# Shaping a minibinder, side chain by side chain

Our target is an NADH:ubiquinone oxidoreductase intermediate-associated protein 30 domain-containing protein from Nonlabens, or possibly one domain of it. The site is built largely from loops, with a stretch rich in arginine and lysine alongside aromatic and other nonpolar side chains.

Here is the target: MLTTTHTITPDKNDAENWYVINDGVMGGLSQSNFEITGKQLRYYGHVSTRNNGGFASLRYNVKPLNINEVKSFKLTITGDGSDYEFRLRAAQDSWISYVYKFQTTGEKQTINFTVKDLKPQYRGRKLNKEVYNGKQLIEIGLLIGNKKEQDFEILFHNLEIIE

And here is our starting binder, 80 residues long: MEIRRIDARELIKELENAESEEAYDRKAEEFLRRYGFSDVKVKEDTSFLARRDGKVYFLELDDKGELSYWEVPEELYYRR

On the target, keep an eye on the basic stretch from Tyr122 to Lys129, and on Met26, Phe55 and Trp95. Every structure and outcome here is a prediction, with no binding experiment behind it. Each candidate makes changes to the best binder so far, which we call the reference, and is judged against it.

## 1. Ala18Met and Asp63Arg

We begin with Ala18Met and Asp63Arg, and the candidate is inferior by the score. Both positions lie in binder loops. Ala18 only grazes the target's Trp95 and Lys129, while Asp63 forms a salt bridge with target Arg125. Putting arginine opposite arginine could cause repulsion, but the candidate cannot be placed reliably on the target, and we cannot separate the changes. We keep the starting design.

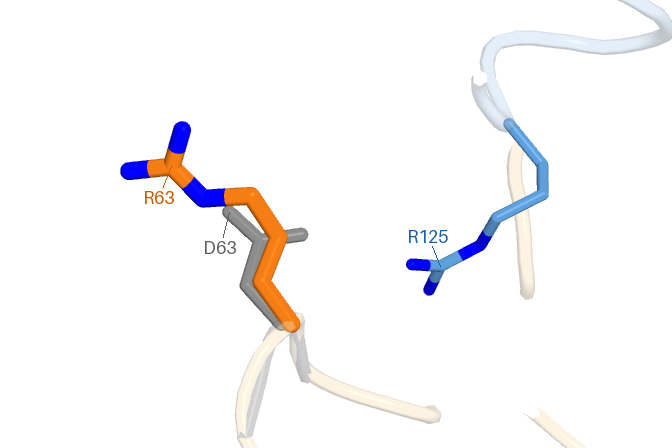
Asp63Arg near target Arg125, with the variant laid onto the earlier design's pose, the old side chain gray, the new one orange and the target's residue blue. Throughout, dashed lines are the polar contacts of just the one model drawn; the text goes by what most predictions agree on, which may be fewer bonds.

## 2. Ile12Leu and Phe58Val

Together, Ile12Leu and Phe58Val are expected to enhance affinity. In the binder's first helix, Leu12 settles against target Arg125, which isoleucine hardly reached. Binder Leu61 now leans on that arginine too, although binder Thr46 loses its hydrogen bond to it. In the fourth strand, the smaller Val58 gives up phenylalanine's contact with target Asn52. Better packing around Arg125 may outweigh these losses, though neither change is tested alone. Both go forward.

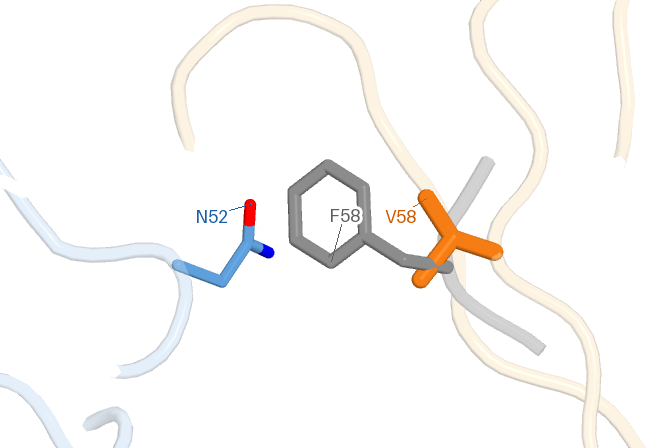
Phe58Val in the binder, shown with target Asn52.

## 3. Glu19Leu

With Glu19Leu alone, predicted affinity is much lower. In the reference, this loop glutamate makes only glancing contact with the target's Trp95 and Lys129, although it pairs with that lysine in the starting model. Leucine leaves us without a dependable bound structure. Such light contacts do not explain so large a drop, but the loop may need a polar residue here. Glutamate stays.

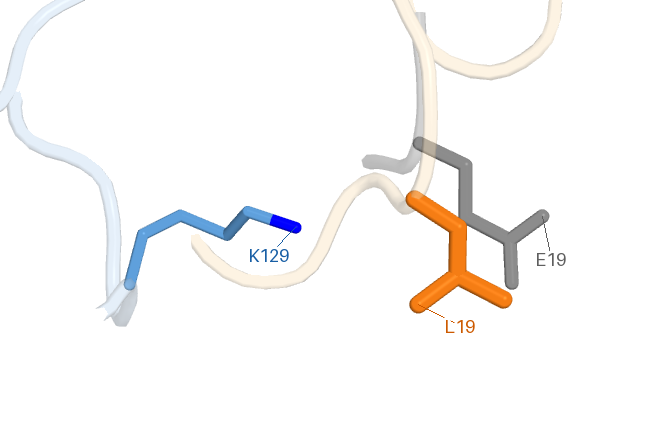
Glu19Leu in the binder, shown with target Lys129.

## 4. Ala18Glu and Thr46Asp

Next come Ala18Glu and Thr46Asp, which are predicted to be severely damaging. In the reference, the backbone of Ala18 hydrogen-bonds to target Lys129, and Thr46, in the third strand, rests against target Gly124 and Arg125. You might expect extra acids to suit a basic site, yet no convincing complex emerges. Perhaps a carboxylate is costly to bury so close to the target backbone, though either change could be responsible. We keep neither.

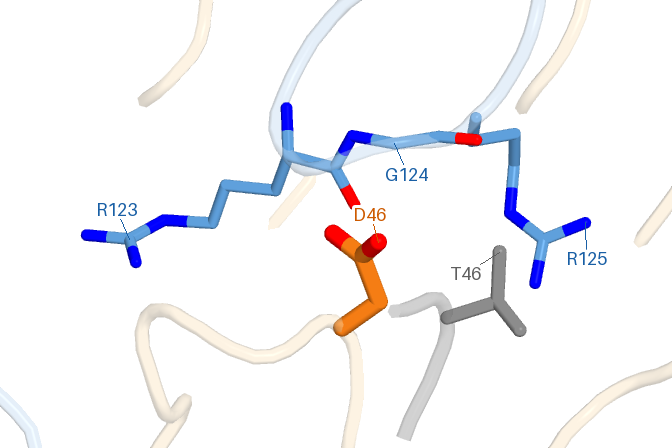
Thr46Asp laid onto the earlier design's pose, with target Arg123, Gly124 and Arg125.

## 5. Glu44Leu and Arg80Asn

The loop changes Glu44Leu and Arg80Asn are expected to hurt. Leucine preserves Glu44's packing against target Phe55 and Arg123, but it cannot reproduce the salt bridge to that arginine. At the binder's tail, position 80 merely skims the target around Gly24 and Val25 in either form. The missing charge pair is therefore the likelier cause, and the reference stands.

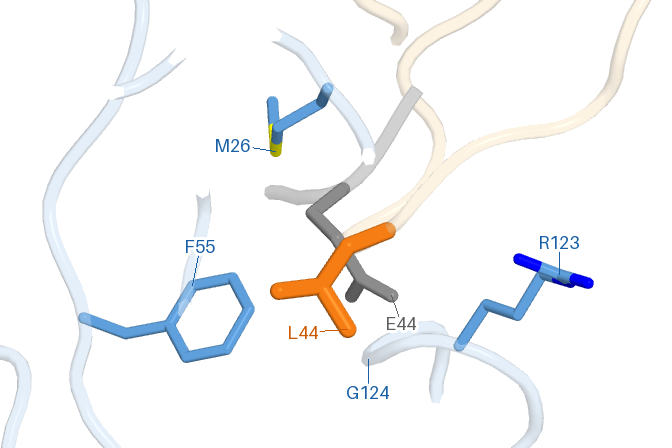
Glu44Leu among target Met26, Phe55, Arg123 and Gly124.

## 6. Thr46Gly

Now consider Thr46Gly, which is predicted to be advantageous. Threonine's packing against target Gly124 and Arg125 disappears, and Gly46 takes over from binder Asp45 in making a backbone-to-backbone hydrogen bond with target Arg123. Binder Val42 gains a backbone hydrogen bond to the same arginine, while Asp45 comes to rest on target Met26. Removing the side chain plausibly lets the two chains fit together more closely. Glycine joins the reference.

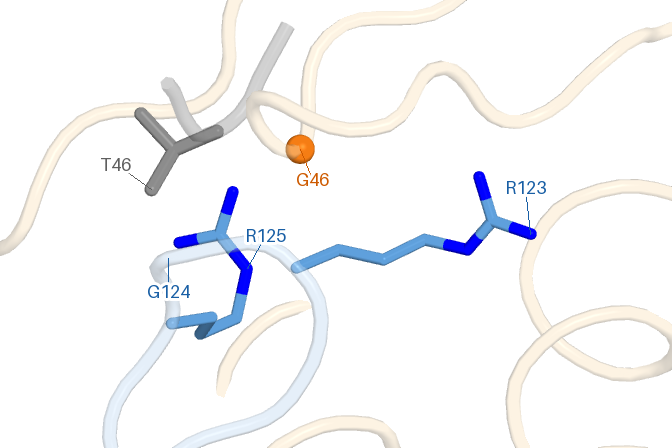
Thr46Gly beside target Arg123, Gly124 and Arg125.

## 7. Glu19Asp and Glu21Met

Glu19Asp with Glu21Met leaves predicted affinity about the same. In the current reference, Glu19 forms a salt bridge with target Lys129, and the shorter aspartate does too. In the binder's second helix, Met21 still lies against target Trp95 and Tyr122, but lacks glutamate's hydrogen bond to the tyrosine. That bond may be dispensable, or methionine's fit against aromatic rings may compensate. Neither change is adopted.

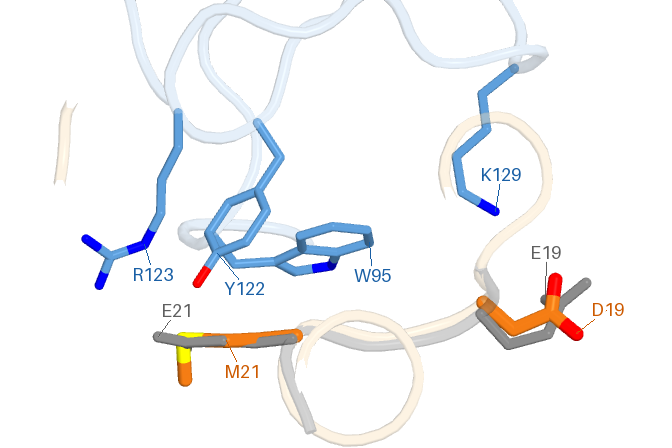
Glu21Met and Glu19Asp with target Trp95, Tyr122, Arg123 and Lys129.

## 8. Asp62Ala and Arg79Asp

Combining Asp62Ala with Arg79Asp is expected to reduce affinity. Position 62, in the fourth strand, stays at the fringe of target Arg125. Near the tail, Arg79 sits against target Gly27, which the shorter aspartate only brushes. Elsewhere, binder Asp63 gains a salt bridge with Arg125, while binder Ala18 loses its backbone hydrogen bond to target Lys129. The losses may outweigh the new bridge, and we set the pair aside.

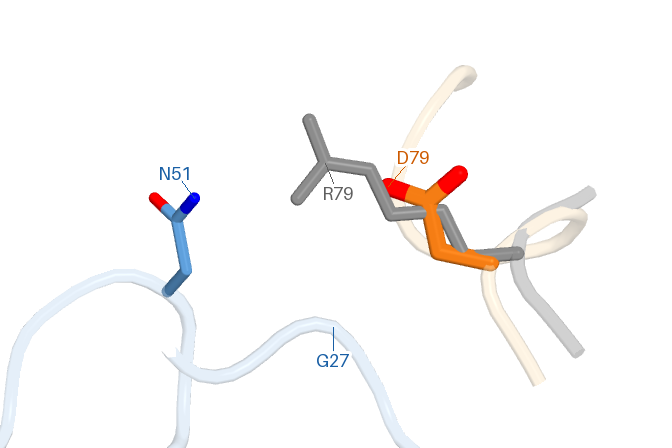
Arg79Asp with target Gly27 and Asn51.

## 9. Glu60Lys

The charge reversal Glu60Lys is predicted to be tolerated, with no clear gain or loss. This fourth-strand glutamate scarcely reaches target Asn52, and lysine finds no lasting partner, which suggests a peripheral position. Binder Glu44 also loses its salt bridge to target Arg123, so that bridge alone may not explain candidate 5. The reference is unchanged.

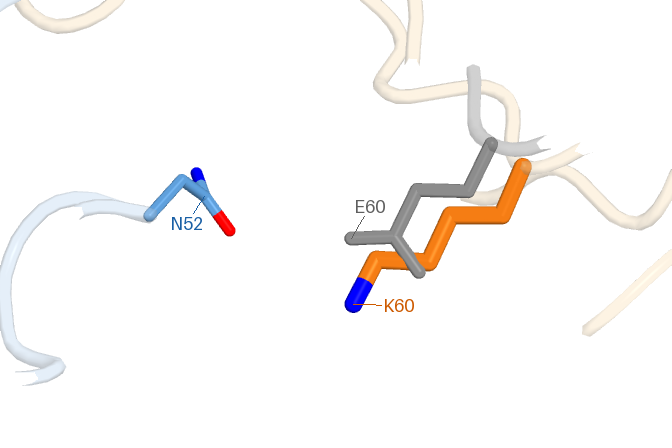
Glu60Lys in the binder, shown with target Asn52.

## 10. Lys43Gln and Arg79Leu

The candidate carrying Lys43Gln and Arg79Leu is superior by the score. In the second strand, glutamine does what lysine did, lying against target Met26 and making a backbone hydrogen bond to target Arg123. Leu79 trades arginine's packing against target Gly27 for faint contact with Met26 and Gly27. These contacts do not explain the gain, although shedding positive charge near a basic site might. We carry both changes forward.

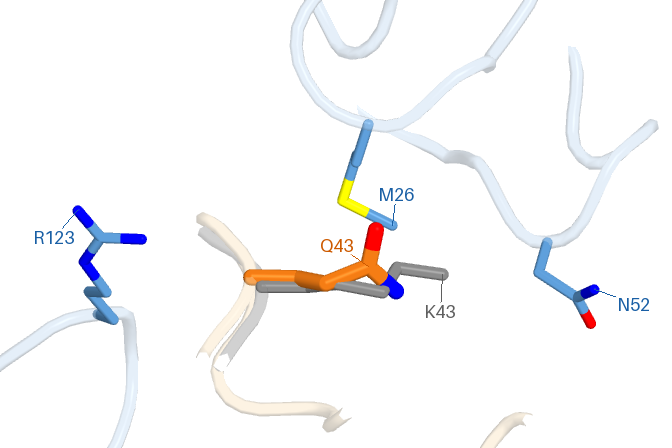
Lys43Gln with target Met26, Asn52 and Arg123.

## 11. Glu19Gln

For Glu19Gln, predicted affinity is essentially unchanged. Glutamate only lightly contacts target Trp95 and Lys129 in this reference, and glutamine hydrogen-bonds to the lysine. Recall that aspartate is also tolerated here, whereas leucine is very damaging. Polarity, then, seems to matter more than charge. We stay with Glu19.

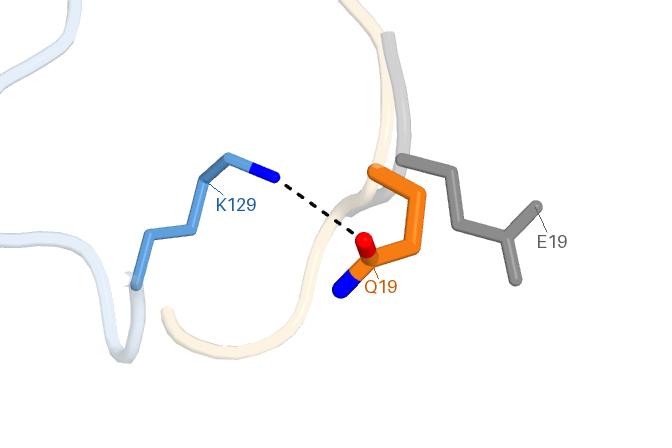
Glu19Gln in the binder, shown with target Lys129.

## 12. Asn17Gln and Ser20Trp

Asn17Gln and Ser20Trp together are expected to reduce affinity sharply. Asn17, in the first helix, hydrogen-bonds to target Asn128, and Ser20, in the following loop, just reaches target Trp95. The candidate has no trustworthy placement for us to inspect. A longer amide could misalign the hydrogen bond, or a bulky indole could crowd the loop, but we cannot tell which matters. Both are dropped.

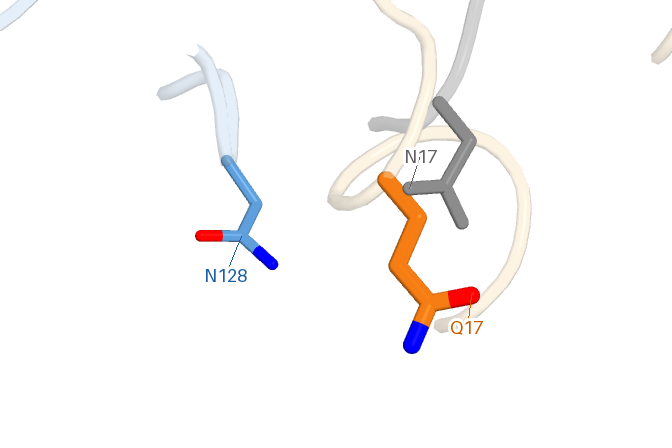
Asn17Gln in the binder, shown with target Asn128.

## 13. Gly46Gln

When we make Gly46Gln, predicted affinity is lower. Glutamine keeps the backbone bond to target Arg123 and adds packing and hydrogen bonds with target Gly124 and Arg125, while binder Val42 gains packing against Arg123. But look further out: binder Glu21 loses its hydrogen bond to target Tyr122, binder Gln43 its backbone bond to Arg123, and binder Glu44 its contact with target Val25. A side chain here apparently gains local contacts at the expense of the wider fit. Glycine remains.

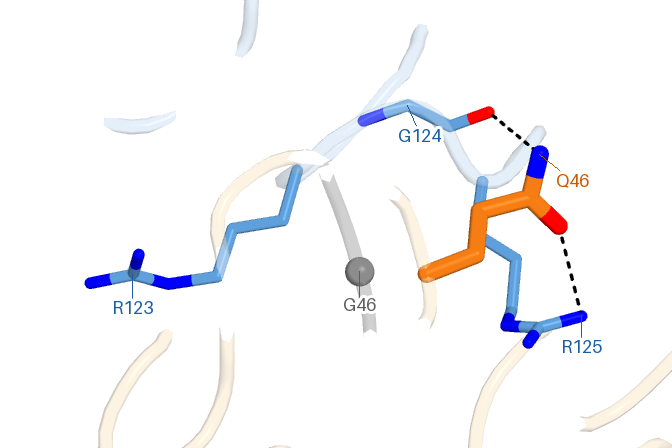
Gly46Gln beside target Arg123, Gly124 and Arg125.

## 14. Tyr24Gly and Ser47Phe

Pairing Tyr24Gly with Ser47Phe is expected to hurt badly. In the second helix, Tyr24 lies against target Tyr122 and Arg125, and glycine retains only a trace of the tyrosine contact. In the third strand, Phe47 presses against target Val25 and Met26, where serine hardly engaged. The whole binder shifts, forming new contacts but losing binder Glu21's hold on Tyr122 and binder Val42's backbone bond to target Arg123. Losing the ring, loosening the helix and adding bulk could all contribute. We keep the reference.

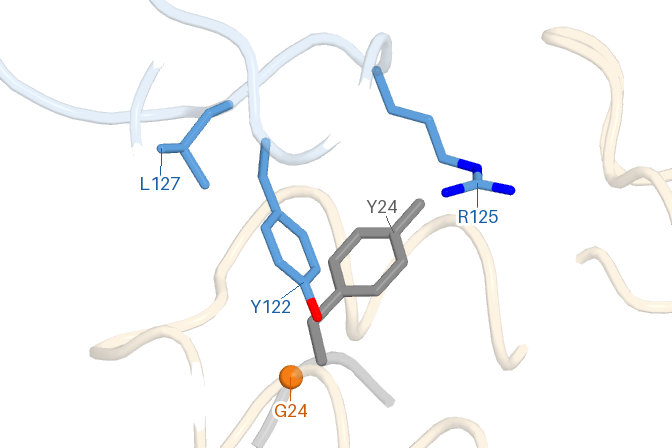
Tyr24Gly with target Tyr122, Arg125 and Leu127.

## 15. Leu61Glu

Leu61Glu, in the fourth strand, is predicted to be damaging. Leucine offers target Arg125 both packing and a backbone hydrogen bond, and glutamate replaces these with a salt bridge. Binder Leu12 also loses contact with Arg125, binder Gln43 its backbone bond to target Arg123, and binder Leu76 its contact with target Asn51. Remember that arginine has a hydrocarbon stem as well as a charge, so a nonpolar neighbor may serve it better here. Leucine stays.

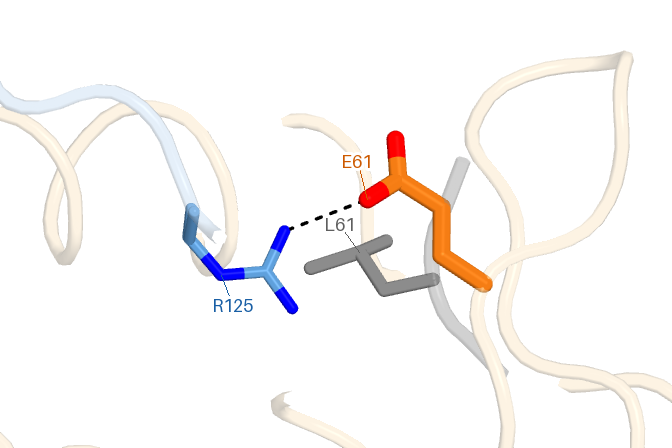
Leu61Glu in the binder, shown with target Arg125.

## 16. Gln43Glu

Gln43Glu is about level with the reference by the score. Glutamate keeps both the packing against target Met26 and the backbone hydrogen bond to target Arg123. Lysine makes those same contacts, so they seem indifferent to the side chain's tip. A negative charge brings no evident benefit, and we retain glutamine.

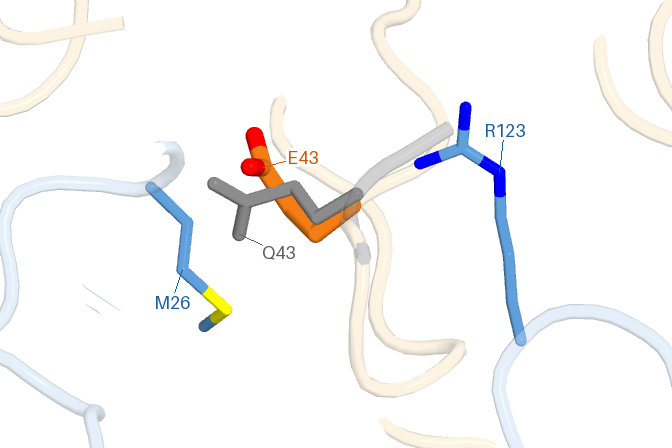
Gln43Glu with target Met26 and Arg123.

## What this target wants from a binder

The best design overall is candidate 10, which carries Ile12Leu, Lys43Gln, Thr46Gly, Phe58Val and Arg79Leu. It is far superior to the start by the score, and its interface is modelled with confidence.

Here is its sequence: MEIRRIDARELLKELENAESEEAYDRKAEEFLRRYGFSDVKVQEDGSFLARRDGKVYVLELDDKGELSYWEVPEELYYLR

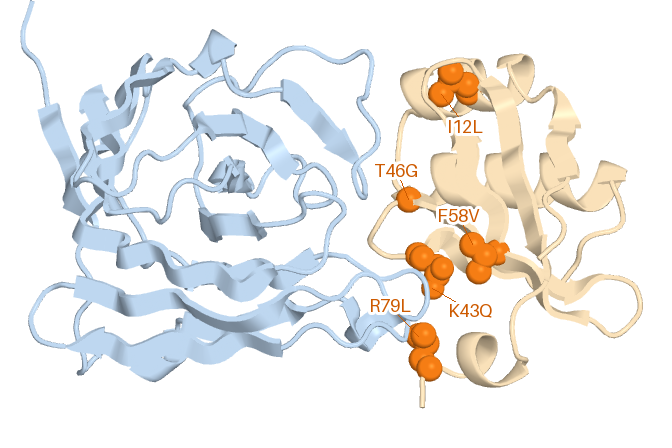
The whole final complex, with the target pale blue, the binder pale orange and side chains that differ from the start as orange spheres.

The predictions favor a binder that follows the target's basic stretch closely. Binder positions 42, 43 and 46 make backbone hydrogen bonds to target Arg123, and glycine is the best residue tried at 46. Around target Arg125, the models favor packing from binder Leu12, Tyr24 and Leu61. Binder Glu21 and Tyr24 engage target Tyr122, while binder Glu16 and Asn17 hydrogen-bond to target Asn128.

The predictions also favor a polar side chain at binder position 19, glutamine or glutamate at 43, and probably glutamate at 44, which in the final model rests on target Val25 and Phe55 and pairs with target Arg59.

They argue against leucine at binder position 19, glutamine at 46 and glutamate at 61. Less certainly, because the changes come in pairs, they discourage removing Tyr24, lengthening Asn17, enlarging Ala18 or reversing the charge of Asp63. Above all, they favor preserving the fit of the whole interface over adding a local salt bridge or hydrogen bond that disturbs it.